A tyrosine on a helix, among leucines and alanines and close to several aspartates, is the landmark of this site on the ParE toxin from Isosphaeraceae. The binder is a nanobody, numbered sequentially along its chain rather than by an antibody scheme. Every structure and outcome here comes from computational prediction, with no assay behind it.

Target sequence: MIGRYRLLPAADRDLDEQAGYLADNASLETALRYYDNAAASFATIAGMPGMGEHWESADLRLAGLRVWRIEGFEKHLIFYRHGDDGIDIVRVLHGARDIPSILESAAEE

Starting nanobody: QVQLVESGGGLVQAGGSLRLSCAASGSTISTGIVGWYRQAPGKQRELVAAIDSSGSTEYADSVKGRFTLSRDNAKNTVYLQMNSLKPEDTAVYYCNVPRLPDYWGQGTQVTVSS

Structure prediction before any mutation:
């Protein structure tokens, strides 16, 4: 009963940016663990997509977006929604960023 | 399709040296972090060395000063030079690159006899 997920290009870039930051400011071991824990979290939400909290927004382009935290990196948030064949991982963002702005800007594009 | 192939293992006496190779096909590993892991029977897989795209390296305390990790981007290969080998270094050695197809191959066996 393994759910499927697809990592969209922006989320893929998000992961690399965050892992790069961790490599520079913590350690390569931390960066590798971040990738592992992110992938495990993607698999968890793919298996139970309804567990993430709804992201409330007046922007209709963000309808259906849900949020999950990366285990072991709790300030890092996974934004996802239902896709064609499982879930789509839309973004992976640090909670200290201006998330509403980031999400609304990407939706306009 | 991307494949990672580990090679260079074998049987060696304590104090000896081996050089392991991790060669990638189907995609470049020059832009990412490459980790070398090992797993002894009955133990969890552990990270022993990592190298990033700039060539910066890190090592587990247990291998520091004895193992050296390098990369040859022209050959799309990462090398783990293992010197002053000890019986406790006996394990199957694996390389891994995040976000290439997430698989662990057969690895390469390193056996260090006393």
């Amino acid at each position: 009963m393994i759910g499927r997920y697809r990592l969209l290009p922006a989320a893929d870039r998000d992961l690399d940016e965050q892992a790069g930051y961790l490599a520079d400011n913590a350690s390569l071991e931390t960066a590798l663990r971040y990738y592992d824990n992110a992938a495990a979290s993607f698999a968890t939400i793919a298996g139970m997509p309804g567990m993430g909290e709804h992201w409330e927004s007046a922007d209709l382009r963000l309808a259906g977006l849900r949020v999950w935290r990366i285990e072991g990196f709790e300030k890092h948030l996974i934004f996802y929604r239902h896709g064609d064949d499982g879930i789509d991982i839309v973004r992976v963002l640090h909670g200290a960023r201006d998330i509403p702005s980031i999400l609304e800007s990407a939706a306009e594009e | 399709q991307v494949q990672l192939v580990e090679s260079g293992g074998g049987l060696v006496q304590a104090g000896g040296s081996l050089r392991l190779s991790c060669a990638a096909s189907g995609s470049t590993i020059s832009t990412g972090i490459v980790g070398w892991y090992r797993q002894a029977p009955g133990k969890q897989r552990e990270l022993v060395a990592a190298i990033d795209s700039s060539g910066s390296t890190e090592y587990a305390d247990s291998v520091k000063g004895r193992f050296t990790l390098s990369r040859d981007n022209a050959k799309n290969t990462v090398y783990l030079q293992m010197n002053s080998l000890k019986p406790e270094d006996t394990a199957v050695y694996y390389c891994n690159v995040p976000r290439l197809p997430d698989y662990w191959g057969q690895g390469t066996q390193v056996t260090v006899s006393s």

Initially, binder I33, L47 and P98 rest on target L32, with P98 also meeting that tyrosine, Y35. Binder A50, D52 and E58 surround target L28, and binder R99 pairs with target D12. Each mutant is built from and compared with the incumbent, the best design so far.

Mutating S to H at position 56 and P to L at position 98 is predicted to impair binding severely. Binder S56 only grazes target L28, while P98 in CDR3 sits against target L32 and Y35. The mutant has no reliable pose, and the two effects cannot be separated.

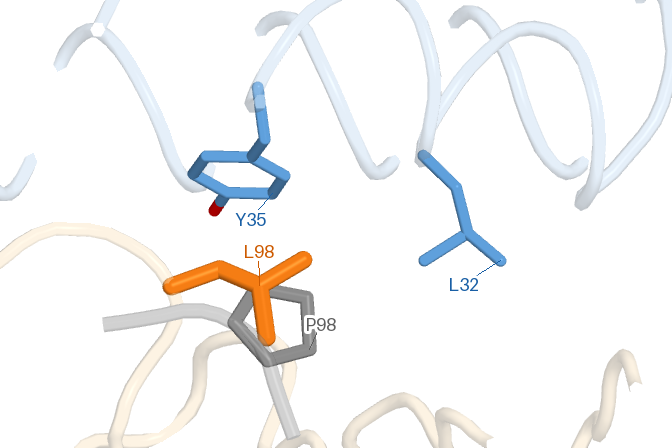
P to L at position 98 beside target L32 and Y35, with the old side chain gray, the new one orange and target residues blue. Each close-up shows one of several predicted models, with close polar atoms joined by dashes; the description keeps to bonds found in a majority of the models.

The mutation D to L at position 52 leaves predicted affinity about the same. This CDR2 side chain moves from target L28 to A23 as the pose shifts. Binder I33 trades target L32 for L28, S54 hydrogen-bonds to target D24, and R99 reaches target D16, but binder L47 loses target E29 and L32. Gains and losses seem to cancel, and the mutation is set aside.

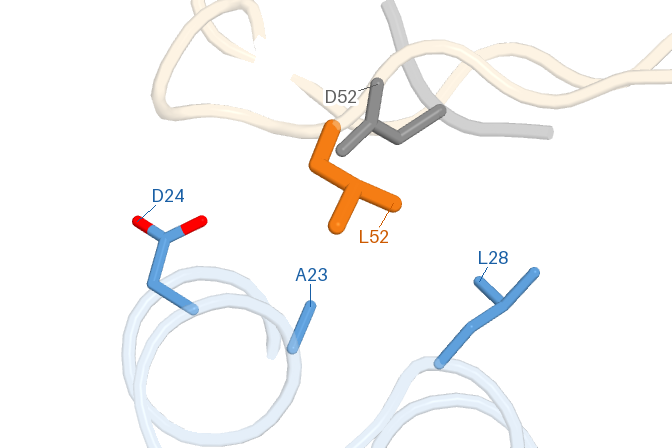
D to L at position 52, with target A23, D24 and L28.

I to K at position 33 is predicted to be a large regression from the incumbent. The CDR1 isoleucine lies against target L32, whereas the lysine mutant cannot be placed with confidence. A charge is presumably costly on this nonpolar surface.

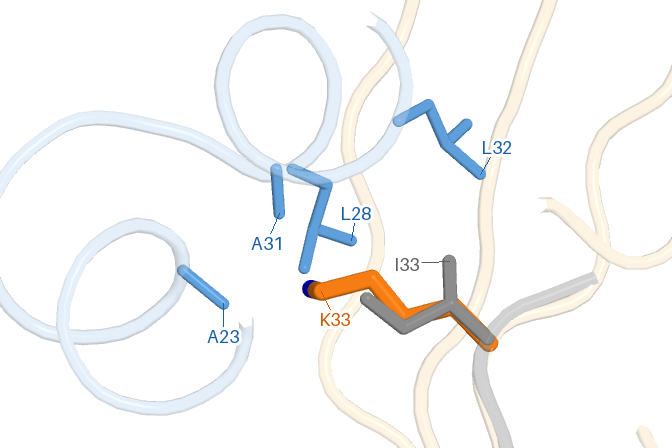
I to K at position 33, overlaid on the incumbent's pose near target L28 and L32.

The computed verdict on S to Y at position 56 is essentially unchanged binding. The ring leans on target L28, which the serine scarcely reaches, but the added contact brings no clear benefit and serine stays.

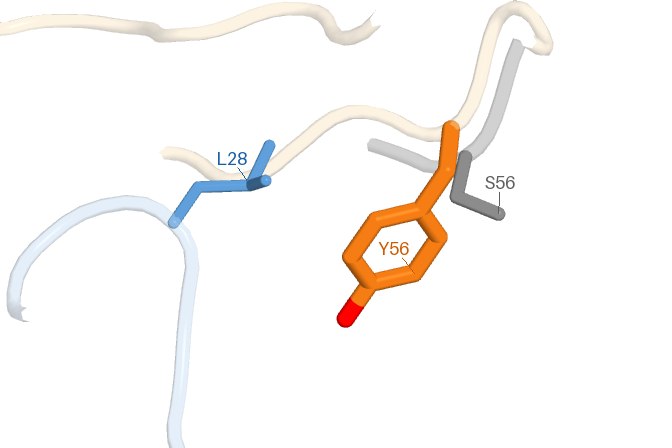
S to Y at position 56, with target L28.

P to V at position 98 with R to A at position 99 is expected to weaken binding greatly. The pair removes the proline resting on target L32 and Y35 and the charge that meets target D12. No dependable pose remains, and either loss could be responsible.

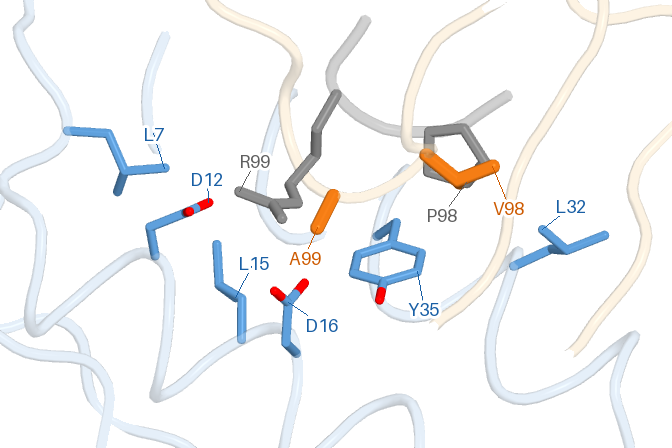
P to V at position 98 and R to A at position 99, with target D12, D16, L32 and Y35.

The mutation S to G at position 56 badly compromises predicted affinity. Serine's faint contact with target L28 does not explain why the pose becomes uncertain. Since tyrosine is tolerated here, glycine may simply make CDR2 too flexible.

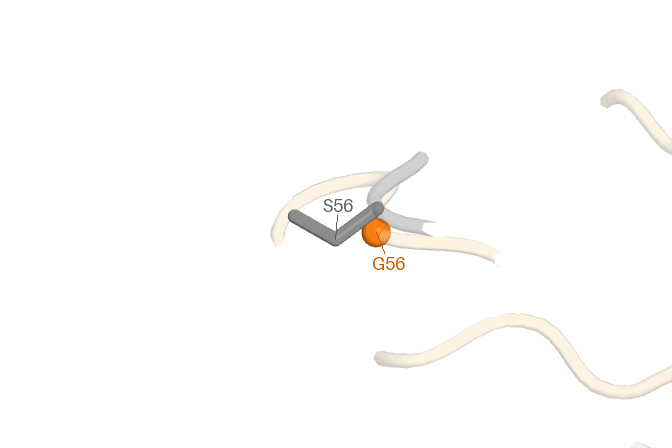
S to G at position 56, with no target residue near enough to draw.

Against the incumbent, G to Y at position 35 with R to I at position 99 is a steep predicted decline. Binder G35 just brushes target L32, where a ring may not fit, and isoleucine cannot keep R99's salt bridge to target D12. The model finds no convincing pose, and neither mutation can be singled out.

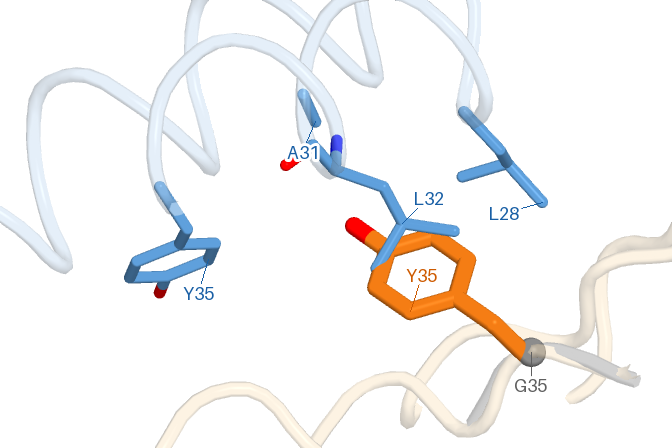
G to Y at binder position 35, overlaid on the incumbent's pose near target L28, L32 and Y35.

For T to F at position 57, the modelled verdict is much weaker binding. The threonine hardly meets target L28, so contacts say little about why the mutant lacks a trustworthy pose.

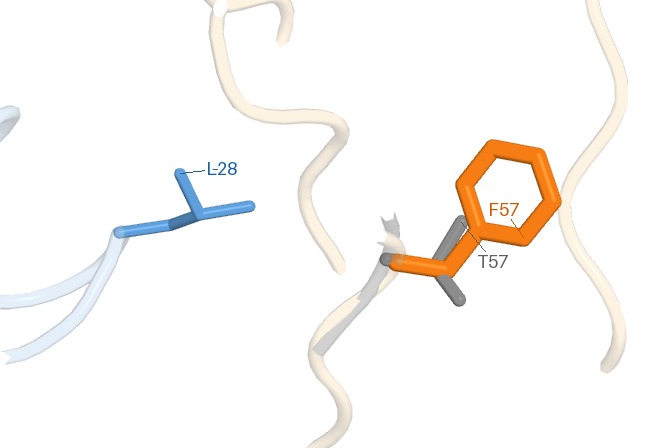
T to F at position 57, overlaid on the incumbent's pose near target L28.

I to M at position 33 with A to Y at position 50 is predicted to damage binding heavily. The original residues press on target L32 and L28, respectively, and the mutant has no settled placement. Lost branching at 33 or added bulk at 50 could be the cause.

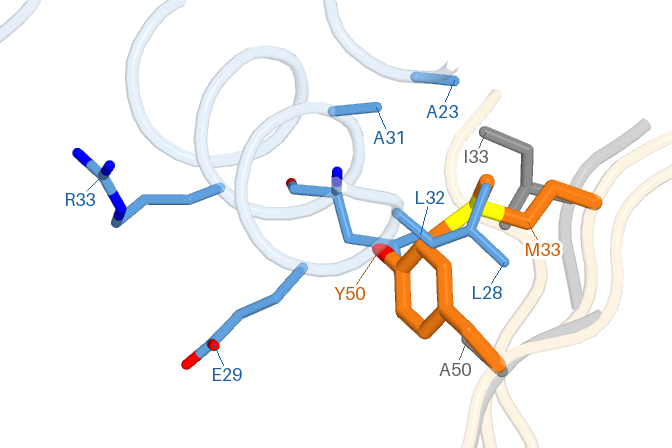
I to M at position 33 and A to Y at position 50, overlaid on the incumbent's pose near target L28 and L32.

The mutation A to F at position 50 sharply lowers predicted affinity. One ring in place of the methyl group facing target L28 is enough to leave the pose unresolved. This suggests a tight space, which would also fit the tyrosine result.

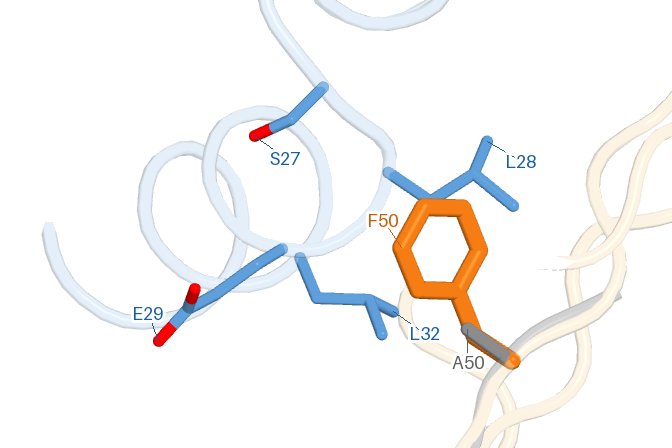
A to F at position 50, overlaid on the incumbent's pose near target L28, E29 and L32.

D to L at position 52 with L to I at position 100 is a predicted improvement on the incumbent. Binder L52 meets target A23, and the pose shifts with the same gains and losses as for L52 alone. The difference is in CDR3: L100 has no stable contact, while I100 nestles among target Y5, L7, Y35, A38, A39 and F42. Because L52 alone is neutral, the gain points to isoleucine filling this hydrophobic pocket, though it may need the shifted pose. Both mutations enter the incumbent.

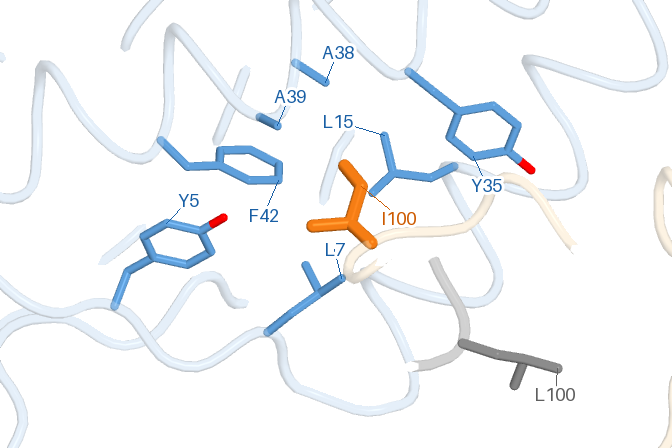
L to I at position 100, with the earlier binder overlaid on the mutant's pose, among target Y5, L7, Y35 and F42.

The computed verdict on R to K at position 99 is improved binding. Both side chains form salt bridges with target D12 and D16, and lysine gives up arginine's packing against D16. The contacts do not explain the gain, though the smaller charged group may fit the acidic pair better. K99 is carried forward.

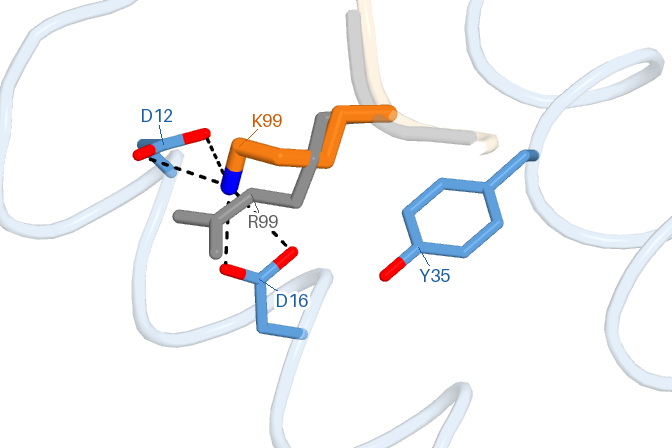
R to K at position 99, with target D12, D16 and Y35.

T to N at position 31 is expected to make little difference to binding. Neither CDR1 side chain holds a lasting contact with the target, and threonine stays.

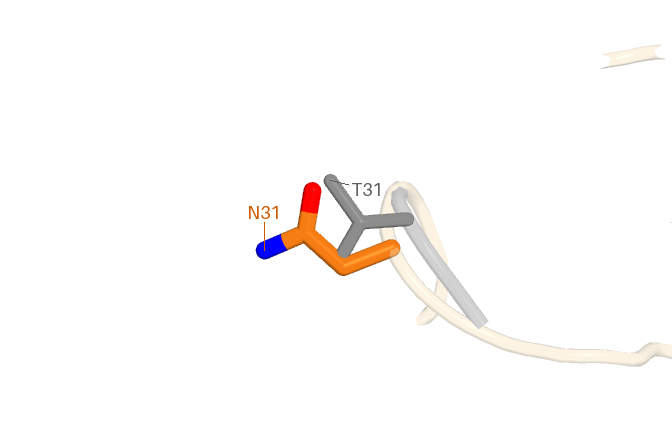
T to N at position 31, with no target residue near enough to draw.

The mutations I to V at position 33 and S to T at position 53 greatly reduce predicted affinity. Binder I33 now rests on target L28, and the shorter valine only skims it and A23. Binder T53 presses on target G20, which serine merely grazes. Looser packing at 33 or crowding at 53 could each account for the drop.

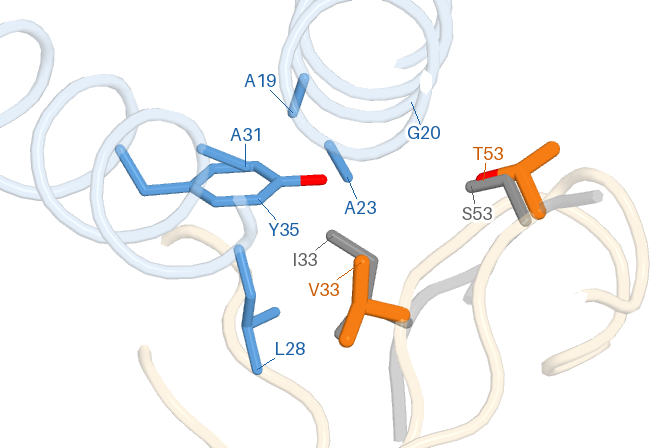
I to V at position 33 and S to T at position 53, with target G20, A23 and L28.

E to M at position 58 is predicted to be about level with the incumbent. Both side chains lie along target L28, and binder I33 picks up target A19 in the mutant. The charge at 58 appears dispensable, but glutamate stays.

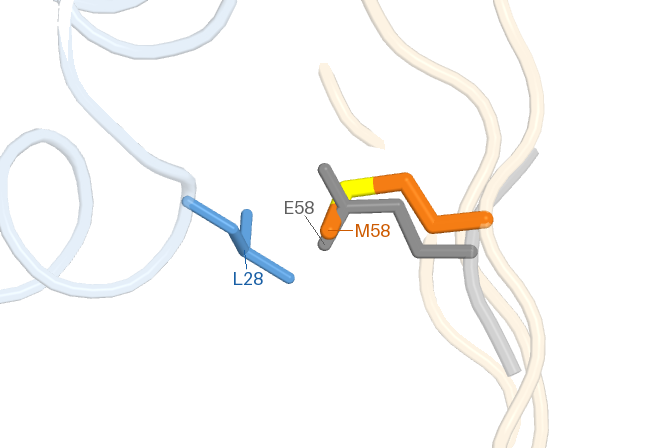
E to M at position 58, with target L28.

For I to V at position 100, the modelled verdict is roughly unchanged binding. Valine occupies the same pocket, losing target A38 and gaining L15. It shares isoleucine's branching next to the backbone, which leucine lacks, so shape may matter more than size. Isoleucine stays.

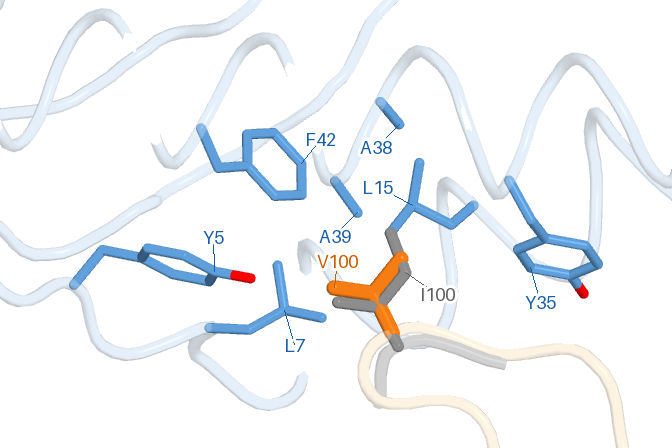
I to V at position 100, with target Y5, L7, L15, Y35 and F42.

G to N at position 32 is predicted to improve binding. The binder's glycine has no persistent contact, whereas asparagine hydrogen-bonds to target D16. The backbone of binder P98 also gains a hydrogen bond to target Y35. These bonds plausibly anchor CDR1 and CDR3, and N32 is kept.

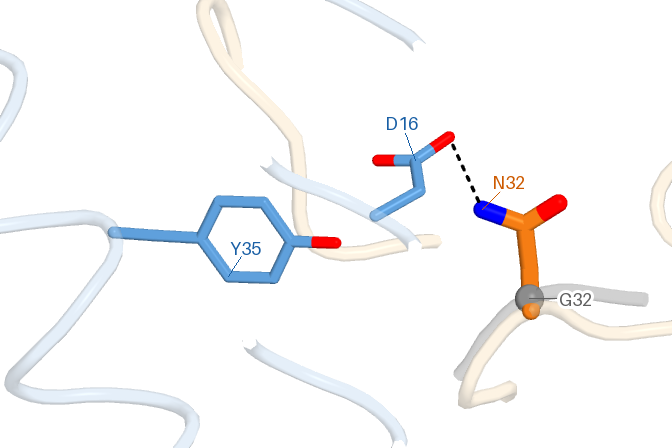
G to N at binder position 32, with target D16 and Y35.

This mutant is the best overall, with a confidently modelled interface and far better predicted binding than the start. It carries N32, L52, K99 and I100.

Final nanobody: QVQLVESGGGLVQAGGSLRLSCAASGSTISTNIVGWYRQAPGKQRELVAAILSSGSTEYADSVKGRFTLSRDNAKNTVYLQMNSLKPEDTAVYYCNVPKIPDYWGQGTQVTVSS

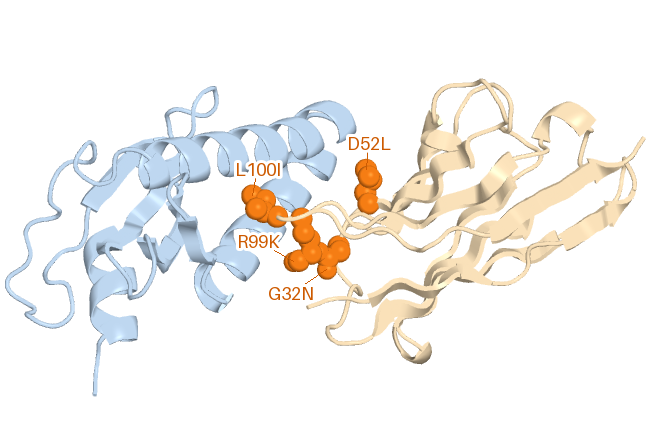
The final complex, with the target pale blue, the binder pale orange and the mutated side chains as orange spheres.

The predictions favor isoleucine or valine at binder position 100, in the pocket lined by target Y5, L7, Y35, A39 and F42. Beside it they favor a positive charge at 99, lysine over arginine, for target D12 and D16, and a hydrogen-bonding asparagine at 32 for D16. The preferred design also keeps binder P98 against target L32 and Y35, I33 against target A23 and L28, and S54 bonded to target D24. Binder L52 covers target A23, although it is neutral alone.

The predictions argue against lysine at binder position 33, aromatic rings at 50, glycine at 56 and phenylalanine at 57. Replacing P98, removing the charge at 99, enlarging G35 or S53, and putting methionine or valine at 33 all look risky, but are seen only in double mutants. Asparagine at 31, tyrosine at 56 and methionine at 58 are tolerated without predicted gain.